# Fitting a minibinder to an aromatic helix on a grass PB1 domain protein

A helix studded with tyrosines and phenylalanines poses an awkward chemical problem. Its flat rings offer plenty of greasy surface to bury, but few of the directional hydrogen bonds that fix a partner in place. The site here, on a PB1 domain-containing protein from the grass family (Poaceae), is such a helix, with some polar residues at one end and a stretch of strand alongside.

Target sequence: MADGAIVVAICQYGGEFTSGPSGNLIYRGGEAHAVDVTHDSSLESFKDELSKVFHVDVTDMSLKYFLPNNMKTLITISCDRDLQRMVGFTANAAHVDVFLISRQENRYILFYLFFCV

Starting design, a 92-residue minibinder: QSLAEELLKMMIEKLEELLEKIESGDSPSSKFAELVRRMIKIAKAHSAEEVADPLMDAMEPFITKYDDEGGKKAAEEIFEKRAERFVDRFAQ

Predicted structure:
């Protein structure tokens, strides 16, 4: 029924997360590239395309997105199934923002979320 | 304000809370209290760029869940060793 959905991933790299007024995470700066994702997309092929469009090695980067209609929940994409879930969650949306996060920045995010009430 | 700067502020506040608890208790661990005191002084004297990562390394045991008293005790021992390393690194 929803097999064949195409979601446009607005992939963002080179910026940084900051704290917003309510303690939420806000991404600022960087550059963005649009990449099509489907239920048949593999994480490996997705990362390969991201490496090409951003001219960086994304192998060790963390990929994260916010749930639609819930800009407080940041979800990690660490396997093909995670990517498939993203497509499913966002099938009715025009696009989804996907953040390419360095190992260093990811560590800041995890600690921030632990300390944030 | 960057996440590193916000984290440094939050970590200092956590250490100050820990120090107050130690100093108001009936078991004075003067070595442990002195380590925490030195950590706070160092953290306040440096920029987040210089000190946030090393301080996060030292405070990692505080964000680790433990299931029993043995896990809690092990985490405290790890923290103390990392705190000594942190203070030694910045003791110049």
């Amino acid at each position: 029924m929803a097999d064949g959905a195409i979601v446009v991933a607005i992939c963002q790299y080179g910026g940084e997360f900051t704290s917003g007024p309510s303690g939420n995470l806000i991404y600022r700066g960087g550059e963005a590239h649009a990449v099509d994702v489907t239920h048949d997309s593999s994480l490996e092929s997705f990362k390969d395309e991201l490496s090409k469009v951003f001219h960086v090695d994304v192998t060790d980067m963390s990929l994260k997105y916010f749930l639609p209609n819930n800009m407080k929940t940041l979800i990690t994409i660490s396997c093909d199934r995670d990517l498939q879930r993203m497509v499913g969650f966002t099938a009715n949306a025009a696009h989804v923002d996907v953040f390419l996060i360095s190992r260093q920045e990811n560590r800041y995010i995890l600690f921030y979320l632990f300390f944030c009430v | 304000q960057s996440l590193a700067e916000e984290l440094l502020k939050m970590m200092i506040e956590k250490l100050e809370e820990l120090l107050e608890k130690i100093e108001s208790g009936d078991s004075p661990s003067s070595k442990f209290a002195e380590l925490v005191r030195r950590m706070i002084k160092i953290a306040k004297a440096h920029s987040a760029e210089e000190v946030a990562d090393p301080l996060m390394d030292a405070m990692e045991p505080f964000i680790t869940k433990y299931d029993d008293e043995g896990g809690k005790k092990a985490a405290e021992e790890i923290f103390e060793k990392r705190a000594e390393r942190f203070v030694d690194r910045f003791a110049q």

All structures and binding changes described here are computed predictions, and none has been confirmed by measurement.

The binder meets the target with its first and third helices. On the first, Leu3 sits between the target's strand residues Phe17, Thr18 and Leu25 and its helical residues Tyr108, Ile109 and Tyr112. The third runs along the target's Gln104, Arg107, Tyr108, Phe111 and Phe114. Each mutant is compared with the parent sequence, meaning the best design up to that point, and every substitution is in the binder.

## Around the target's Phe115

Changing methionine 10 to valine and isoleucine 63 to methionine appears to improve binding in the prediction. Val10 keeps its hold on the target's Phe115 and Cys116 but lets go of Tyr112, and the binder's Met11 loses touch with Phe115. Met63 retains the target's Phe111 and Phe114 and adds Phe115, plausibly because a longer, flexible chain can reach further among the rings. The gain belongs to the pair, and both substitutions enter the parent sequence.

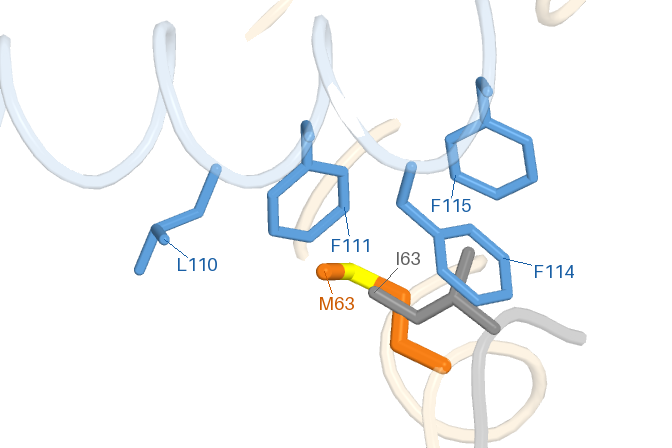
Isoleucine 63 to methionine beside the target's Leu110, Phe111, Phe114 and Phe115, with the old side chain gray, the new one orange and target residues blue. Only one of the repeated predictions is pictured each time, with dashes for its possible hydrogen bonds; some don't hold up in repeat predictions, and the text doesn't count them.

## The first helix and the target's tyrosines

With leucine 3 to phenylalanine, glutamate 6 to leucine and leucine 7 to tyrosine, the binder's hold is predicted to loosen greatly. The mutant cannot be placed reliably on the target, so there are no new contacts to read. In the parent, Glu6 lies against the target's Tyr112 and Leu7 against Tyr108 and Phe111. Adding rings at positions 3 and 7 may overfill this seam.

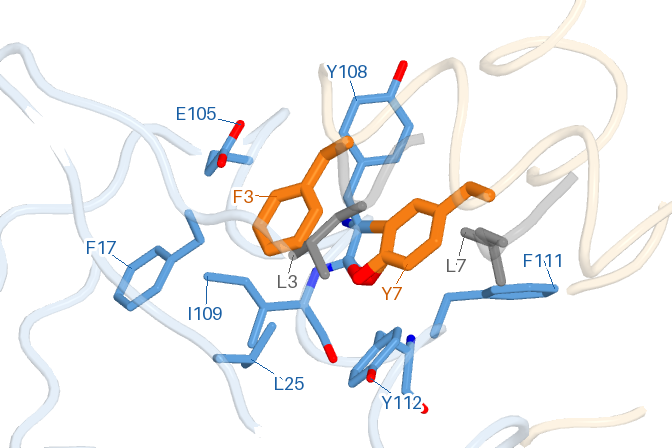
Leucine 3 to phenylalanine and leucine 7 to tyrosine near the target's Phe17, Tyr108, Phe111 and Tyr112.

The mutant carrying leucine 7 to phenylalanine and glutamate 60 to asparagine is computed to underperform the parent. Phe7 touches the target's Tyr108 and Phe111 as leucine did, while the shorter Asn60 falls away from Phe111. Val10 trades the target's Phe115 and Cys116 for Phe111, and Asp53 stops leaning on Tyr108. New hydrogen bonds, from Glu6 to the target's Ser19 and from the Ala52 backbone to Tyr108, apparently do not make up the loss.

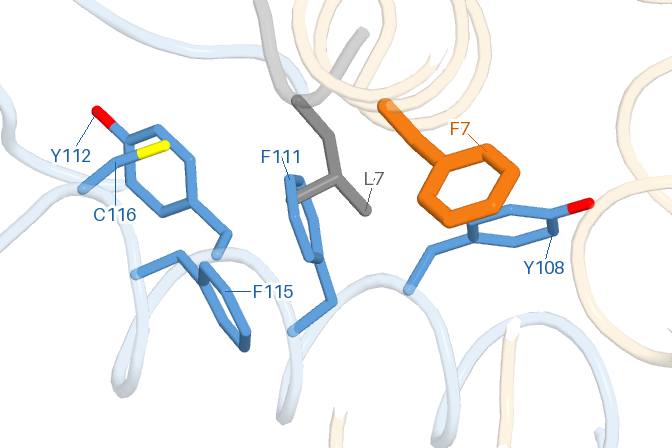
Leucine 7 to phenylalanine among the target's Tyr108, Phe111, Tyr112 and Phe115.

Our model estimates that leucine 3 to tyrosine, aspartate 57 to serine and phenylalanine 62 to leucine together diminish binding sharply. No dependable complex emerges. Tyrosine brings bulk and a hydroxyl to a largely greasy pocket, and serine cannot reproduce the salt bridge from Asp57 to the target's Arg107. Phe62 only grazes the target's Phe114 in the parent, though it may matter to the binder's own fold.

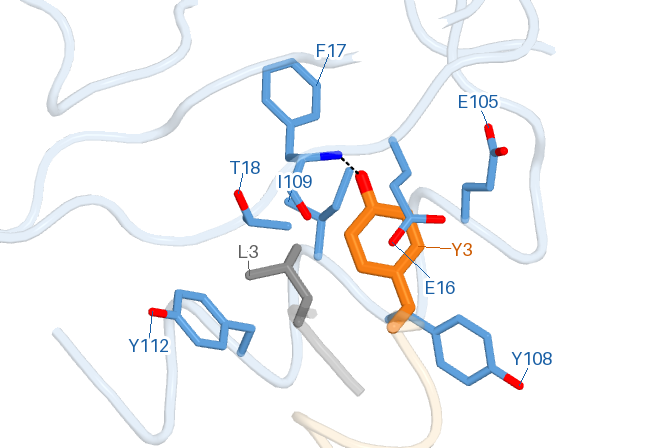
Leucine 3 to tyrosine beside the target's Phe17, Tyr108, Ile109 and Tyr112.

## Both ends of the aromatic face

Combining alanine 4 to serine, glutamate 6 to serine and methionine 63 to phenylalanine appears to impair predicted binding severely. Ser4 still meets the target's Tyr108, Ser6 exchanges contact with Tyr112 for a hydrogen bond to Ser19, and Phe63 touches the same phenylalanines as methionine. These modest changes do not explain so large a drop. One possibility is that the serines, which favor helices less than the residues they replace, weaken the first helix.

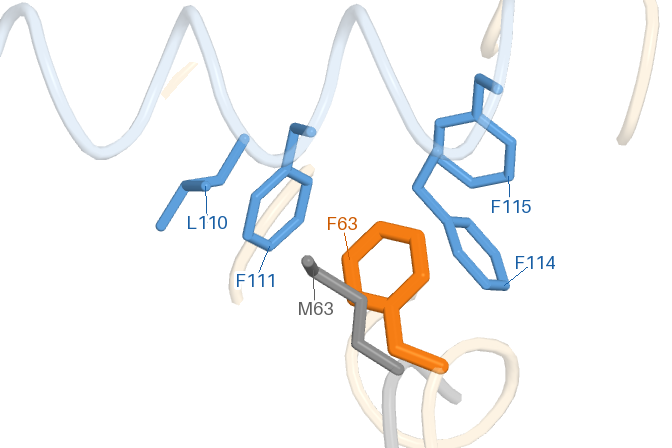
Methionine 63 to phenylalanine next to the target's Leu110, Phe111, Phe114 and Phe115.

When leucine 3 to methionine, aspartate 53 to serine and glutamate 60 to tyrosine are present, the modelled grip slackens drastically. Where the binder sits becomes uncertain. In the parent, Asp53 hydrogen bonds to the target's Gln104 and Tyr108, which a shorter serine may struggle to reach. Tyr60 also puts a ring where glutamate rested on the target's Phe111. Any of the substitutions could contribute.

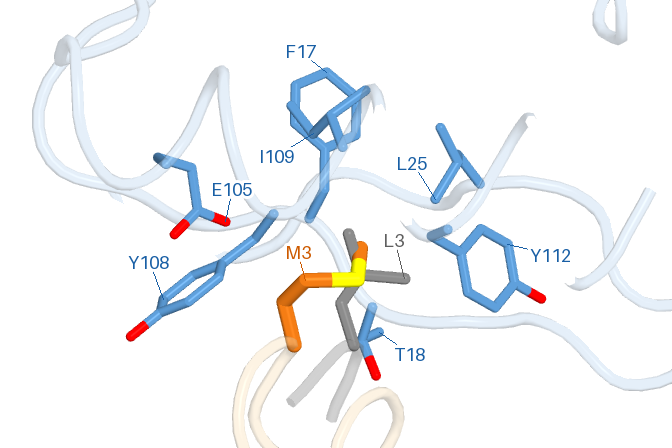
Leucine 3 to methionine with the target's Phe17, Leu25, Tyr108, Ile109 and Tyr112.

Tested with leucine 3 to phenylalanine, aspartate 53 to serine and methionine 63 to phenylalanine, the binder is expected to fall far short of the parent. It finds no convincing seat on the target. Rigid rings replace aliphatic chains at both ends of the interface, and the Asp53 carboxylate is gone as well. Each substitution has already appeared in a poorly rated mutant, but never alone.

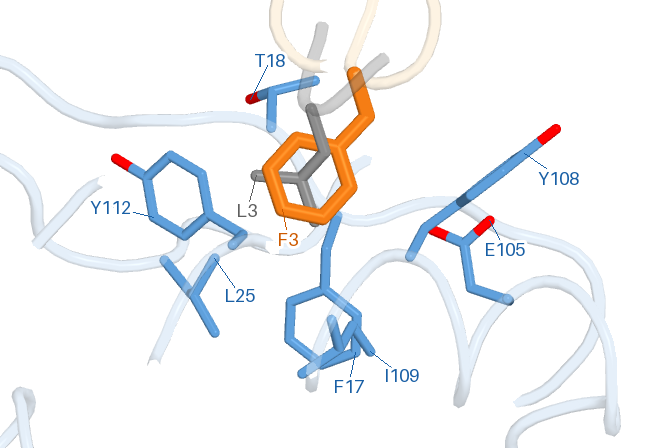
Leucine 3 to phenylalanine against the target's Phe17, Leu25, Tyr108, Ile109 and Tyr112.

## The pocket between strand and helix

The calculation has leucine 3 to alanine and phenylalanine 62 to tyrosine reducing binding steeply. The docked arrangement is too uncertain to inspect. A methyl group probably cannot span the gap between the target's Phe17 and Tyr108 as leucine does, though the hydroxyl added at position 62 could carry its own cost.

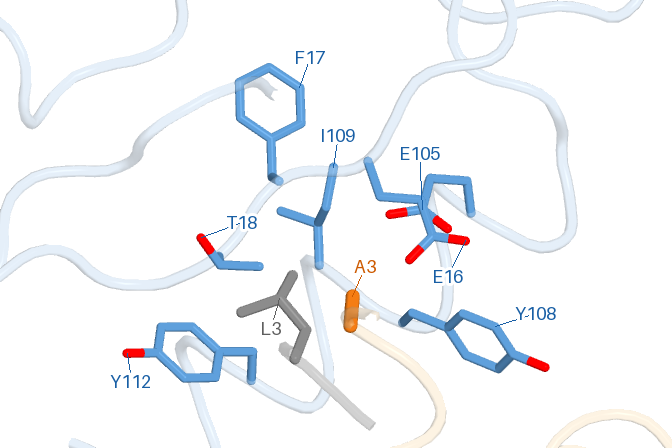
Leucine 3 to alanine near the target's Phe17, Thr18, Tyr108, Ile109 and Tyr112.

Pairing leucine 3 to methionine with glutamate 6 to aspartate appears to have little effect on computed binding. Met3 keeps all of leucine's partners except the target's Thr18. Asp6 stays against Tyr112 and adds hydrogen bonds to the target's Ser19, including its backbone. Further along, Val10 swaps the target's Cys116 for Tyr112, Met11 regains Phe115, and Lys14 bonds to the Phe115 backbone. The pocket can evidently accept methionine, at least in this company, but the extra hydrogen bonds bring no net advantage and the parent is retained.

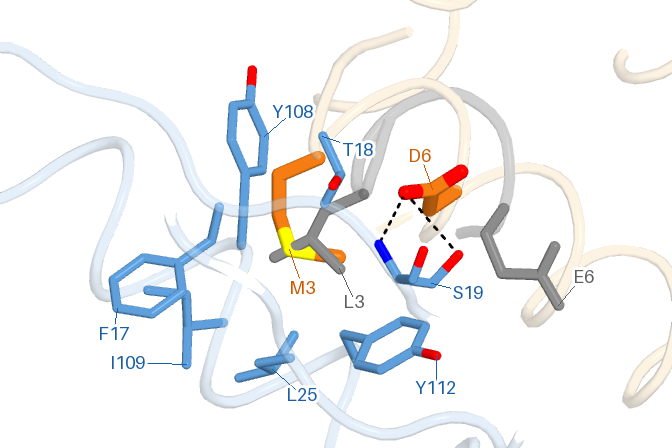
Leucine 3 to methionine and glutamate 6 to aspartate beside the target's Phe17, Ser19, Tyr108 and Tyr112.

Given alanine 4 to lysine, glutamate 6 to asparagine and glutamate 60 to phenylalanine, the predicted hold weakens a great deal. Lys4 adds a hydrogen bond to its contact with the target's Tyr108, and Asn6 leaves Tyr112 to bond with Ser19. Phe60 meets the target's Phe111 as glutamate did, while Met63 loses Phe115. The contacts hardly account for the size of the decline, but new hydrogen bonds again fail to signal a better design.

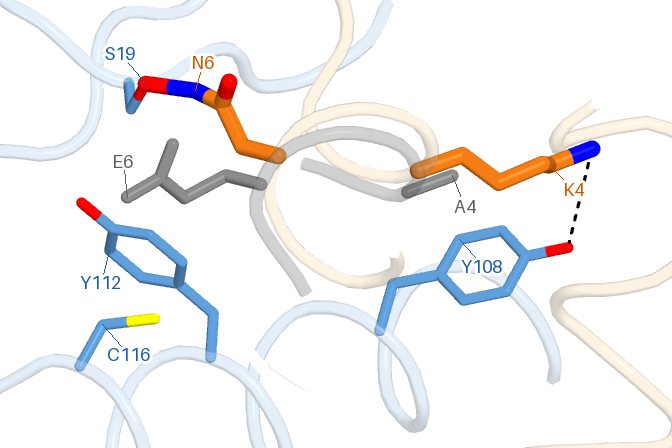
Glutamate 6 to asparagine and alanine 4 to lysine near the target's Ser19, Tyr108 and Tyr112.

## The third helix opposite Arg107

A mutant with leucine 3 to methionine, methionine 56 to phenylalanine and aspartate 57 to lysine is predicted to trail the parent badly. It yields no trustworthy placement. Since Met3 was tolerated alongside Asp6, suspicion falls on the other changes. Phe56 stiffens a side chain that nestles among the target's Arg107, Tyr108 and Phe111, and Lys57 replaces the salt bridge to Arg107 with a likely repulsion.

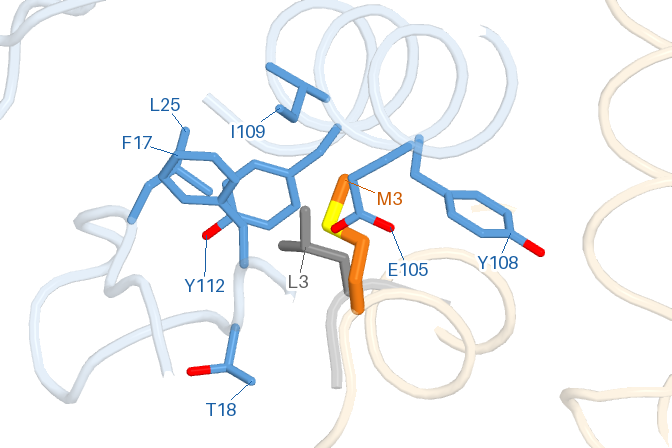
Leucine 3 to methionine, overlaid on the parent's pose, with the target's Phe17, Leu25, Tyr108 and Tyr112.

By our estimate, valine 10 to isoleucine, methionine 56 to arginine and methionine 59 to phenylalanine cut binding heavily. The complex is again poorly defined. Arg56 would bring a positive charge up to the target's Arg107. Val10 and Met59 both touch the target's Phe115 in the parent, so enlarging them together may crowd that ring.

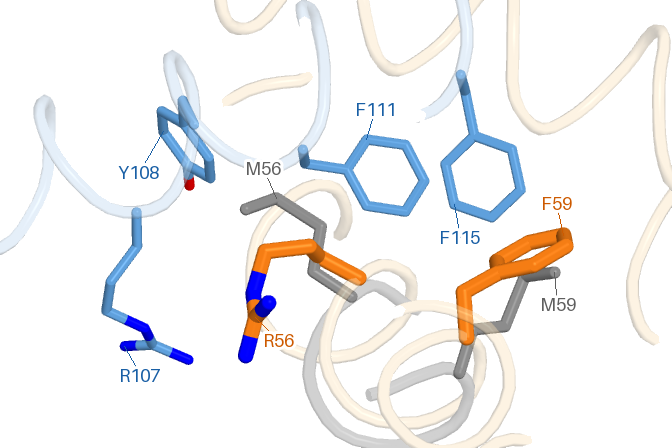
Methionine 56 to arginine and methionine 59 to phenylalanine facing the target's Arg107, Tyr108, Phe111 and Phe115.

## From Tyr108 to Phe115

Together, leucine 7 to alanine, lysine 14 to arginine and alanine 52 to leucine appear to strengthen predicted binding. Ala7 gives up the target's Tyr108 and Phe111 and touches Tyr112 instead, while Leu52 reaches Tyr108 from a position that had no steady contact. Arg14 lies against the target's Phe115, as lysine did, and adds a hydrogen bond to its backbone. Val10 picks up the target's Tyr112, and Met11 gains Phe111 and Phe115.

Some contacts go: Leu3 leaves the target's Thr18, and Asp53 leaves Tyr108. Shifting bulk from position 7 to position 52 may let the rings settle better between the helices, although no substitution is tested alone. All three join the parent sequence.

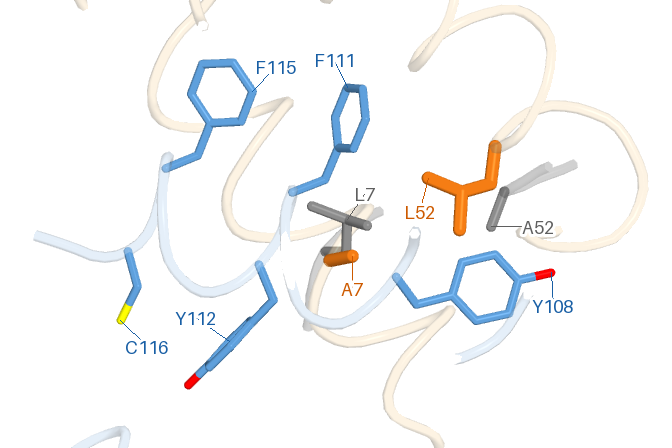
Leucine 7 to alanine and alanine 52 to leucine around the target's Tyr108, Phe111 and Tyr112.

With glutamate 6 to arginine and methionine 59 to phenylalanine in place, the binder's hold is expected to loosen dramatically. No reliable binding geometry is found. In the updated parent, Glu6 hydrogen bonds to the target's Ser19 and rests on Tyr112, a spot that may not suit a long cation. Phe59, facing the target's Phe115, has now appeared in two mutants with large predicted losses.

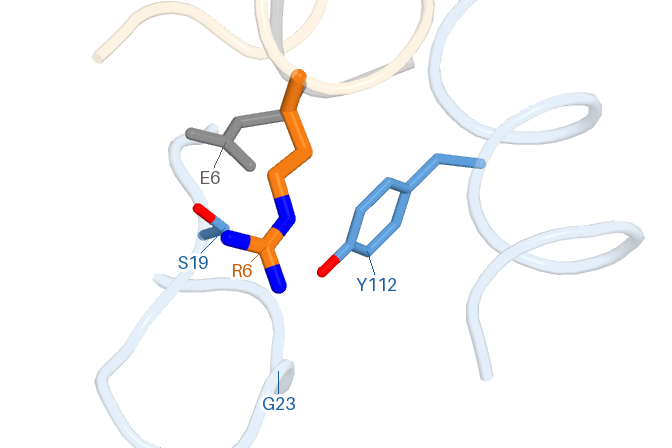
Glutamate 6 to arginine near the target's Ser19, Gly23 and Tyr112.

Assessed with valine 10 to phenylalanine and methionine 56 to glutamate, the binder performs far below the parent in the calculation. Its position on the target is unresolved. Phe10 may be too bulky for valine's niche by the target's Tyr112, Phe115 and Cys116. Glu56 could in principle pair with the target's Arg107, but it would also press a charge against Tyr108 and Phe111.

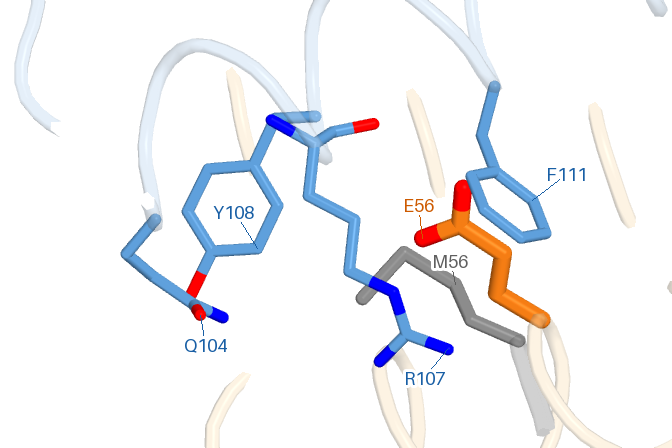
Methionine 56 to glutamate, overlaid on the parent's pose, with the target's Gln104, Arg107, Tyr108 and Phe111.

Our model suggests that valine 10 to threonine, arginine 14 to isoleucine and methionine 59 to leucine lower binding substantially. It offers no clear picture of the complex. All three parent residues touch the target's Phe115. Threonine makes a greasy contact more polar, isoleucine's side chain cannot donate arginine's hydrogen bond, and leucine has less reach than methionine.

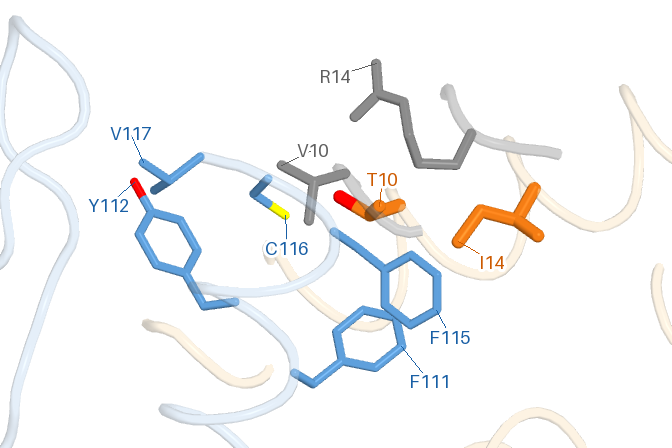
Valine 10 to threonine and arginine 14 to isoleucine beside the target's Tyr112, Phe115 and Cys116.

## The Ser19 edge and the Phe111 ring

The set of glutamate 6 to threonine, methionine 56 to valine and isoleucine 78 to leucine appears to damage modelled binding badly. The binder has no well-supported position. Valine probably cannot cover the target's Arg107, Tyr108 and Phe111 as methionine does, and both it and threonine branch near the backbone, which helices tend to dislike. Ile78, in the binder's fourth helix, has no steady target contact, so any effect there is likely indirect.

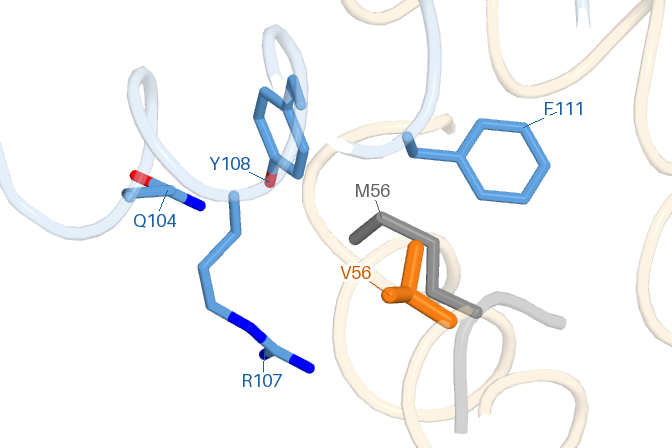
Methionine 56 to valine opposite the target's Gln104, Arg107, Tyr108 and Phe111.

Provided alanine 4 to proline, glutamate 6 to alanine and methionine 63 to leucine are present, the binder's hold is predicted to tighten. Pro4 keeps contact with the target's Tyr108, and it falls in the helix's first turn, where proline is often tolerated. Ala6 stays on the target's Tyr112 but gives up Ser19, which now makes a backbone-to-backbone hydrogen bond with the binder's Gln1. Leu3 loses the target's Leu25.

Leu63 touches the same target residues as Met63 in this parent: Leu110, Phe111, Phe114 and Phe115. The gain might come from a more rigid helix start or from leucine having less flexibility to lose, but the contributions cannot be separated. All three substitutions are kept.

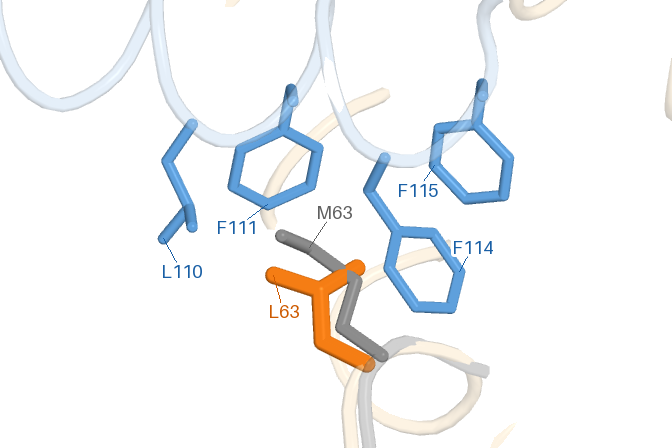
Methionine 63 to leucine among the target's Leu110, Phe111, Phe114 and Phe115.

## The whole interface

That mutant is the best design overall, with a confidently modelled interface and far better predicted binding than the start. It carries Pro4, Ala6, Ala7, Val10, Arg14, Leu52 and Leu63.

Final sequence: QSLPEAALKVMIERLEELLEKIESGDSPSSKFAELVRRMIKIAKAHSAEEVLDPLMDAMEPFLTKYDDEGGKKAAEEIFEKRAERFVDRFAQ

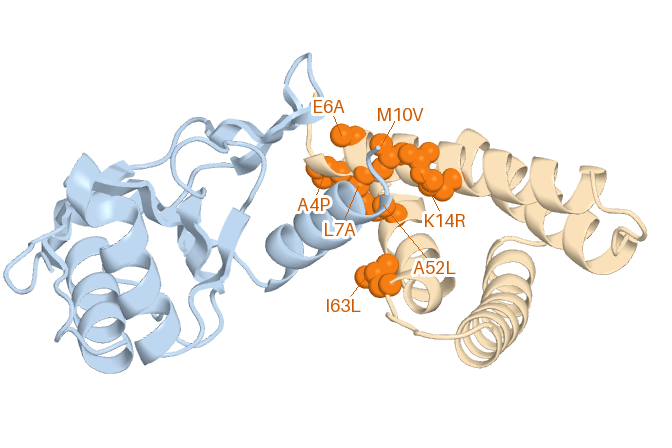
The final complex, with the target pale blue, the binder pale orange and side chains that differ from the start as orange spheres.

The predictions favor covering the target's Tyr108, Phe111, Tyr112 and Phe115 mainly with aliphatic side chains. Binder position 3 suits leucine, or possibly methionine, to bridge the target's strand and helix. Compact residues do well at 4, 6, 7 and 10, with leucine at 52 and leucine or methionine at 63. Met56 and Met59 are best kept, since every mutant replacing either fares much worse. The favored polar contacts lie around the rim: Asp53 to the target's Gln104, Asp57 to Arg107, Arg14 to the Phe115 backbone and the Gln1 backbone to Ser19. Glu60 stays against the target's Phe111.

The predictions disfavor new aromatic rings along this face, charge at position 56, loss of the aspartates at 53 and 57, and a very small residue at 3. Because substitutions always come in groups, these are patterns across mutants, with no single residue proven responsible. They point toward matching side-chain size to the gaps between the target's rings, with extra hydrogen bonds no guarantee of a predicted gain.